Q: The target is a rhodanese-like domain-containing protein from Saprospirales.

Target sequence: MANKAEQCPVSRWQLLKGLLNNLSPEAFRQVIATQPGITVIDVRTAEEFAANHIDGAINIDYLALDFLDCIEKLDPQRTYLVYCRSGRRSVRAATLMRNGGFKAVYHLDGGYANWDGEIPLSS

Starting nanobody: QVQLQESGGGLVQAGGSLRLSCAASGTTLSNFVVGWYRQAPGKERELVAGINSSGYTFYADSVKSRFTISRDNAKNTVYLQMNSLKPEDTAVYYCAAVSERDLSKMYWGQGTQVTVSS

Predicted complex (target, then binder):
């Protein structure tokens, strides 16, 4: 049970998430299918990524010390699709990208855990 | 120390309008995400609108098209314009802010009462 005023992490997460462009798994798939070459970023750990991930995704671990360095190498004018396991890391990651001047960042609502089709093996 | 103060609440008839203000002291809101929440008696606090430093906004479905969140960085203030008010909008309204640089802390105002009579 979260504390009301200062210690309510669910309220903060809801606010940050609400300010993102959230896509359902179906919408996420549609964007990937209709925009060849679009960059999908998996912000889970390297171990999680190696076990399974959305086909064609690149891994930039949100919890790694070099996360921001990796993000800074990306072209901020391009469109990015971002996900993690459940949304907790990727809401924060996507928020940081938008704060850093990225023009179009989309978030997978519910994360990889709710990915509702076949999960392709990494290439 | 960051402090948020809401104002602009009151009693208004259905169909009327109010503008709430959230003024900050102890910091500048220019690099903050700001949200408006409301809590009606016996209900959970719910998020109704948010705005980030770039001016991107979102709204809960229940208030979409009727409420407008905006910011005025020169006055260090965020507003909630509430139009076409309904009795179900009656609640205590709170503003809250999260630093975009840190994302770790959320600051809350004390709340302002909005009462919409039929």
């Amino acid at each position: 049970m979260a504390n009301k005023a200062e210690q309510c992490p669910v309220s903060r997460w809801q606010l940050l998430k609400g300010l993102l462009n959230n896509l359902s798994p179906e919408a996420f798939r549609q964007v990937i299918a209709t925009q060849p070459g679009i960059t999908v970023i998996d912000v889970r750990t390297a171990e999680e990524f190696a076990a399974n991930h959305i086909d064609g995704a690149i891994n930039i671990d949100y919890l790694a010390l070099d996360f921001l360095d990796c993000i800074e190498k990306l072209d901020p004018q391009r469109t990015y699709l971002v996900y993690c396991r459940s949304g907790r890391r990727s809401v924060r990651a996507a928020t940081l990208m938008r704060n850093g001047g990225f023009k179009a960042v989309y978030h997978l609502d519910g994360g990889y855990a709710n990915w509702d089709g076949e999960i392709p093996l990494s290439s | 120390q960051v402090q948020l103060q809401e104002s602009g609440g009151g009693l208004v008839q259905a169909g009327g309008s109010l503008r709430l203000s959230c003024a900050a002291s102890g910091t500048t809101l220019s690099n903050f995400v700001v949200g408006w929440y409301r809590q009606a008696p016996g209900k959970e606090r719910e998020l109704v609108a948010g705005i980030n430093s770039s001016g991107y906004t979102f709204y809960a479905d229940s208030v979409k098209s009727r409420f407008t969140i905006s910011r005025d960085n020169a006055k260090n203030t965020v507003y909630l314009q509430m139009n076409s008010l309904k009795p179900e909008d009656t609640a205590v309204y709170y503003c809250a802010a999260v630093s975009e640089r840190d994302l770790s802390k959320m600051y809350w105002g004390q709340g302002t009462q909005v009462t919409v009579s039929s």

A: All structures and outcomes here come from computed predictions, not from measurements of binding.

Q: With each chain numbered sequentially, what does V33F+Y56L do to the nanobody?

A: Predicted affinity is much lower. Originally, binder Val33 rests against target Leu15 and Leu19, while binder Tyr56 meets target Leu19 and Arg98 and hydrogen-bonds to Asn21. Leucine cannot make that side-chain bond, but the variant cannot be placed reliably, and this step does not separate the mutations.

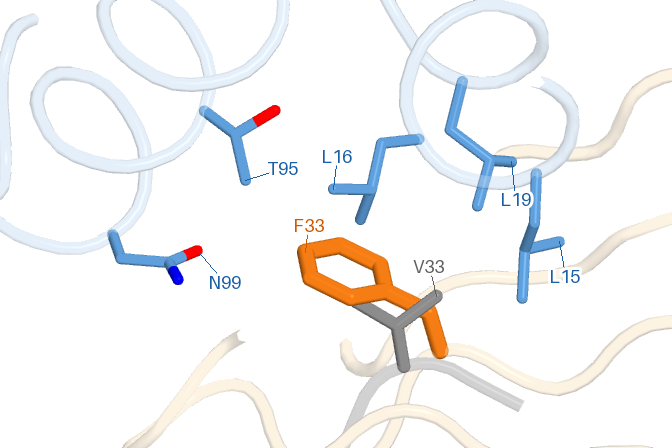
V33F near target Leu15, Leu16, Leu19 and Thr95, with the old side chain gray, the new one orange and target residues blue. Each close-up shows one of several predicted models, with close polar atoms joined by dashes; the discussion ignores those that don't recur across predictions.

Q: What about V33F+V34Y?

A: The pair is predicted to be harmless but no improvement, so the parent sequence stays. Binder Phe33 keeps target Leu19 and trades Leu15 for Leu16 and Thr95. Binder position 34 only grazes Leu15 either way, and binder Glu100 loses its packing against target Asn99. Since phenylalanine is tolerated here, Y56L is the likelier cause of the previous drop.

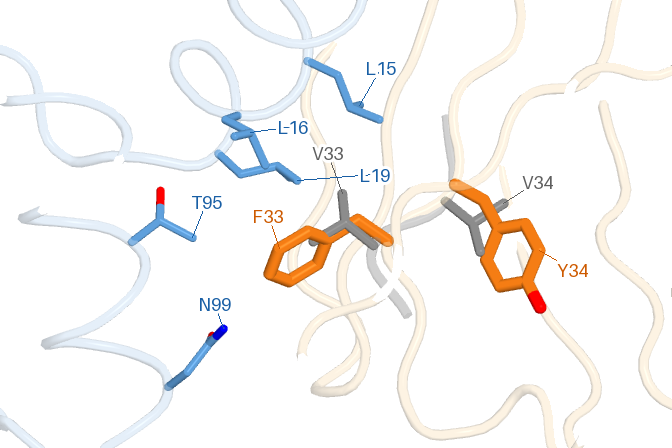
V33F+V34Y near target Leu15, Leu16, Leu19 and Thr95.

Q: And G35Y+G50Q?

A: This is expected to be a far weaker binder. Both glycines lie just within reach of target Leu15, and Gly50 also of Leu19. The variant's binding geometry is uncertain, but there may be no room for these side chains.

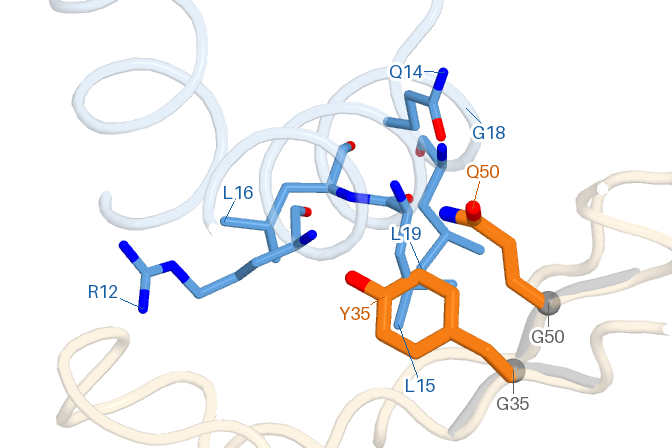
G35Y+G50Q laid onto the parent's pose, near target Gln14, Leu15 and Leu19.

Q: How does L103P fare?

A: It is predicted to be very harmful. In the binder's CDR3 loop, Leu103 nestles against target Leu16, Thr95 and Leu96 and makes a backbone hydrogen bond to Arg12. No dependable complex emerges with proline, which plausibly sacrifices hydrophobic reach and constrains the backbone.

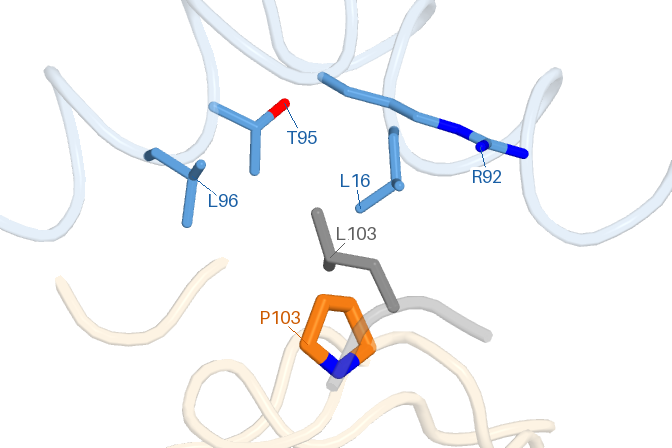
L103P beside target Leu16, Arg92, Thr95 and Leu96.

Q: What happens with M106E?

A: Predicted affinity is lower. Binder Met106 lies against target Ser11, Arg12 and Leu15. Glutamate keeps only Arg12, forming a salt bridge, while binder Leu103 gains contact with target Arg92. Apparently the charge pair does not repay the lost packing.

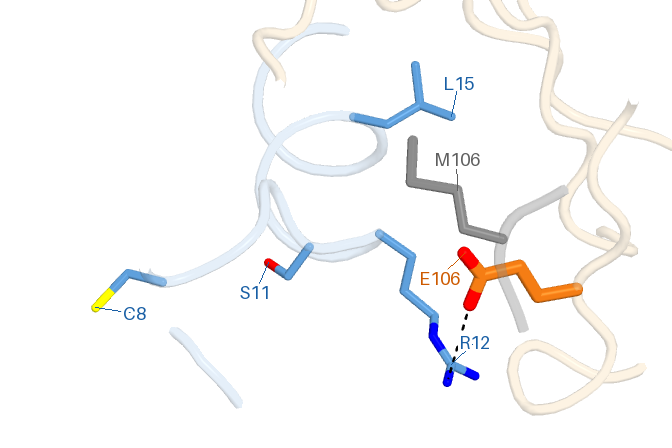
M106E beside target Ser11, Arg12 and Leu15.

Q: What does F58L+E100D do?

A: Predicted affinity is about the same, and neither mutation is kept. Binder Leu58 retains phenylalanine's contacts with target Gly18 and Leu19 but loses Leu15. Binder Asp100, like glutamate, touches target Asn99 and makes a backbone hydrogen bond to it, so most of the interface is preserved.

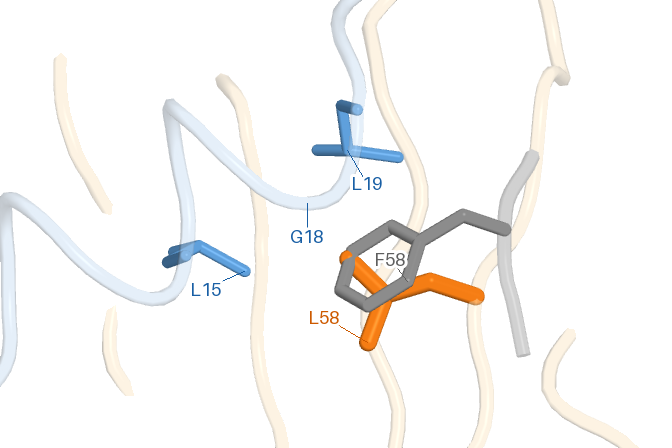
F58L beside target Leu15, Gly18 and Leu19.

Q: And V33L+L103V?

A: A much weaker binder is expected, with no trustworthy placement on the target. Valine may be too short to span target Leu16, Thr95 and Leu96 as binder Leu103 does. However, V33L also alters a contact with target Leu15 and Leu19, so either could be responsible.

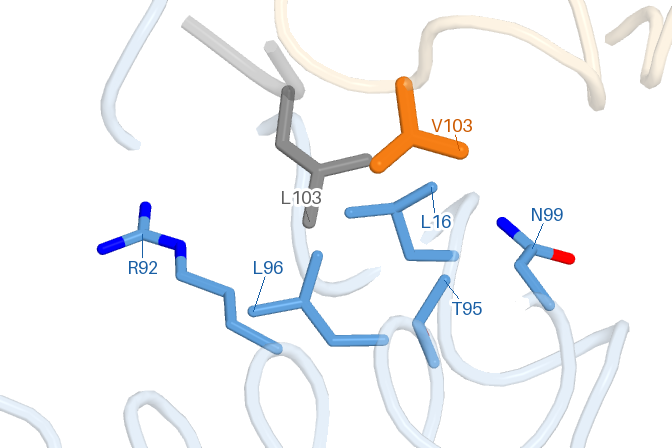
L103V near target Leu16, Thr95 and Leu96.

Q: What about K105Y?

A: It is predicted to be neutral and is not carried forward. Binder Lys105 only brushes target Arg12, and tyrosine adds just a glancing contact with Ala5, suggesting a peripheral position.

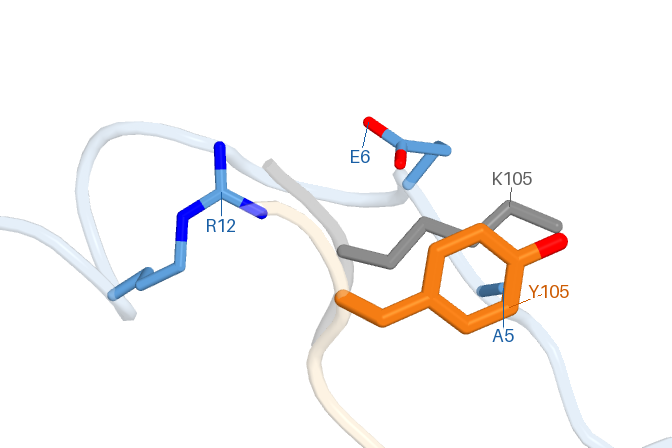
K105Y near target Ala5, Glu6 and Arg12.

Q: How does S104D fare?

A: Predicted affinity is higher, and this becomes the parent sequence. Binder Asp104 keeps serine's backbone hydrogen bond to target Arg12 and adds a salt bridge to Arg92. Unlike M106E, it pairs with an arginine without giving up packing, which probably explains the gain.

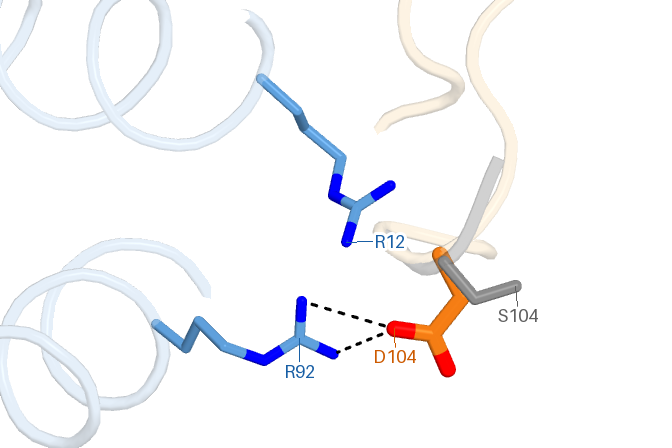
S104D with target Arg12 and Arg92.

Q: On that parent, what does S54V+E100L do?

A: The pair is predicted to be helpful, and both join the parent sequence. In CDR2, Ser54 has no consistent partner, whereas Val54 leans on target Asn99. Binder Leu100 still touches Asn99 but loses the backbone hydrogen bond. Meanwhile, binder Asn52 gains contact with Asn99, and binder Ser53 forms hydrogen bonds to it. CDR2 gathering around this residue may explain the benefit, though neither mutation can be credited alone.

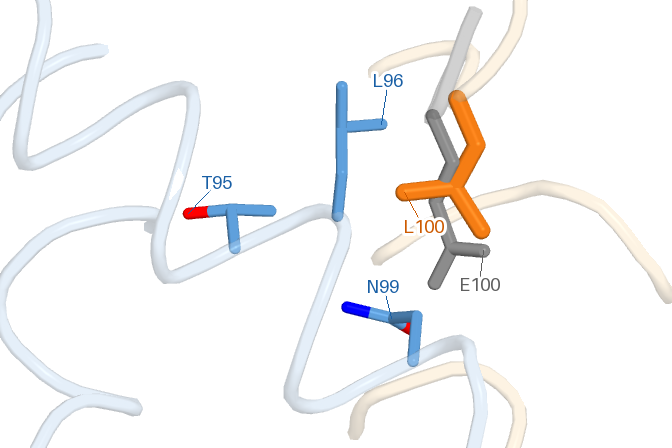
E100L near target Thr95, Leu96 and Asn99, with the old binder laid onto the new pose.

Q: What happens with G35E+D104S?

A: Predicted affinity is far lower, and the variant's position on the target is unresolved. Restoring serine removes the charge behind binder Asp104's salt bridges, which in this parent reach both target Arg12 and Arg92. G35E also introduces bulk and charge near the nonpolar target Leu15. Both may contribute.

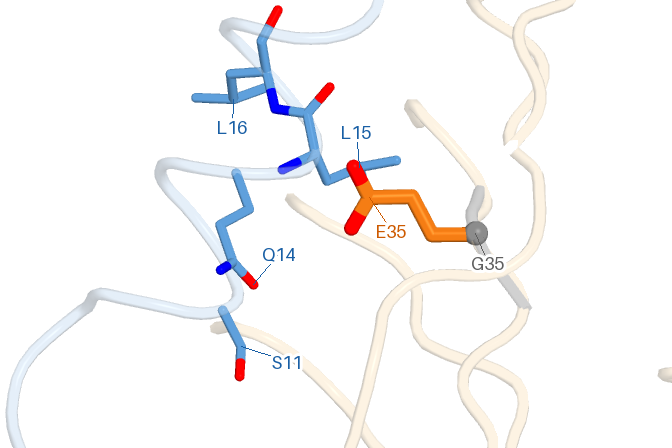
G35E laid onto the parent's pose, near target Ser11, Gln14, Leu15 and Leu16.

Q: And G50N+F58Y?

A: This step is predicted to be strongly harmful. Binder Gly50 skims target Leu15 and Leu19, while binder Phe58 covers target Gly18 and Leu19. Both mutations add polar atoms beside a greasy surface and could crowd it, but without a reliable complex that remains an inference.

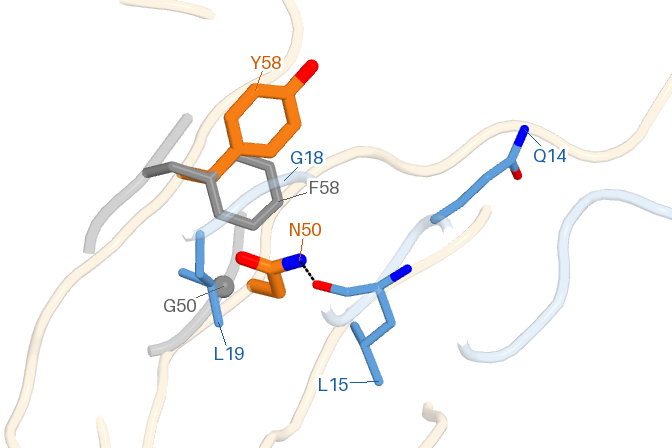
G50N+F58Y near target Gln14, Leu15, Gly18 and Leu19.

Q: What about T57A+D104Y?

A: It is expected to be a weaker binder. Binder Tyr104 lies against target Arg92 but forms neither of aspartate's salt bridges, while binder position 57 hardly reaches target Leu19 before or after. Elsewhere, binder Asn52 and Tyr56 gain contact with Leu19, but Val54 loses target Asn99 and Tyr56 loses target Arg98. The missing charge is the likeliest cause, though it is not isolated.

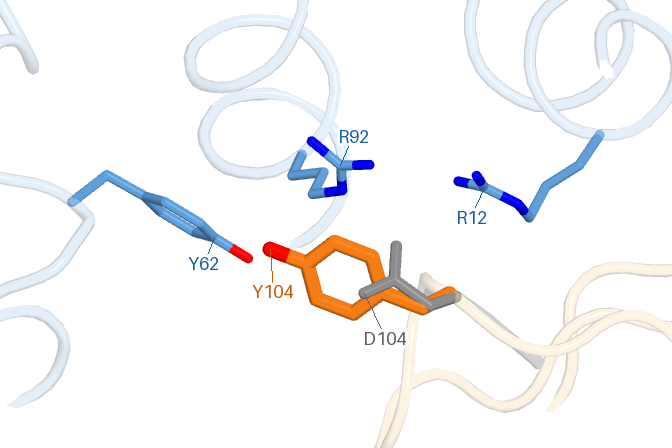
D104Y near target Arg12, Tyr62 and Arg92.

Q: How does V33I+G35V fare?

A: Predicted affinity is much lower, so the parent sequence stands. Binder Val33 contacts target Leu15 and Leu16 in this parent, with binder Gly35 at the edge of Leu15. Enlarging both may overfill that space, although the variant yields no convincing arrangement to inspect.

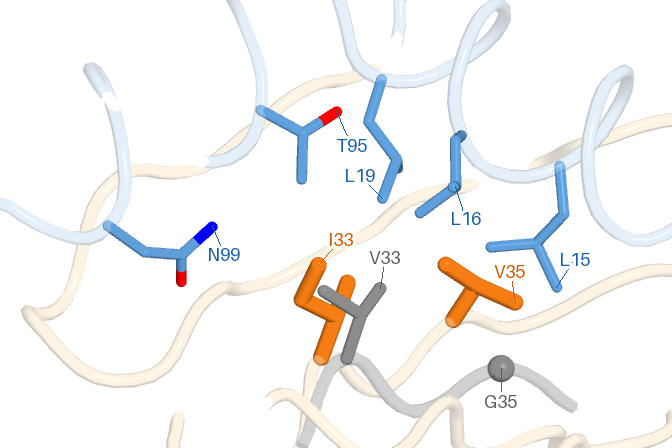
V33I+G35V near target Leu15, Leu16 and Leu19.

Q: And V33I+N52D?

A: This is expected to be a stronger binder, and both mutations are kept. Binder Ile33 still meets target Leu15 and Leu16, and binder Asp52 still meets target Asn99. Binder Met106 gains contact with Leu15, while binder Val98 loses Leu16. These small shifts do not clearly explain the gain. Isoleucine's acceptance here does point to G35V as the problem in the previous step.

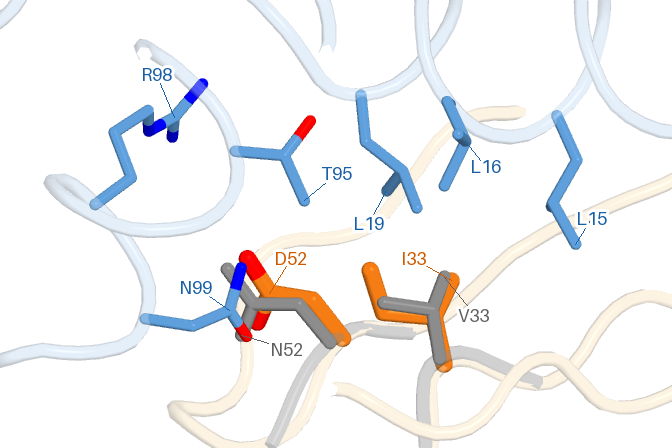
V33I+N52D near target Leu15, Leu16, Arg98 and Asn99.

Q: Which design comes out best overall?

A: The one carrying V33I+N52D+S54V+E100L+S104D, whose predicted affinity is far higher than the starting nanobody's and whose interface is modelled with confidence.

Final sequence: QVQLQESGGGLVQAGGSLRLSCAASGTTLSNFIVGWYRQAPGKERELVAGIDSVGYTFYADSVKSRFTISRDNAKNTVYLQMNSLKPEDTAVYYCAAVSLRDLDKMYWGQGTQVTVSS

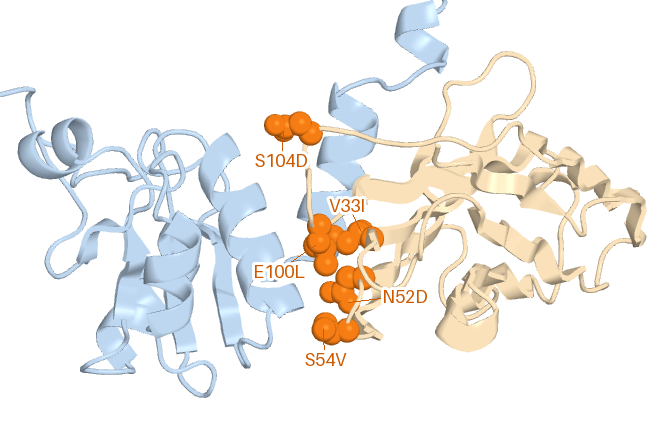
The final complex, with the target pale blue, the binder pale orange and side chains that differ from the start as orange spheres.

Q: What does this target want from a binder?

A: The predictions favor hydrophobic coverage of the target's helical stretch from Ser11 to Leu19, supplied by binder Ile33, Leu47, Phe58, Val98 and Met106, with Tyr37 and Trp108 at the Ser11 end. They also favor binder Leu103 against target Thr95 and Leu96, and an aspartate at binder position 104 pairing with target Arg12 and Arg92, the only gain traced to a single mutation. Target Asn99 is best served by a group: hydrogen bonds from binder Ser53 and packing from Asp52, Val54 and Leu100.

They favor keeping glycine at binder positions 35 and 50 and tyrosine at 56, although that evidence comes from paired mutations. They disfavor proline, and possibly valine, at 103, removing the charge at 104, and trading Met106's packing for a salt bridge.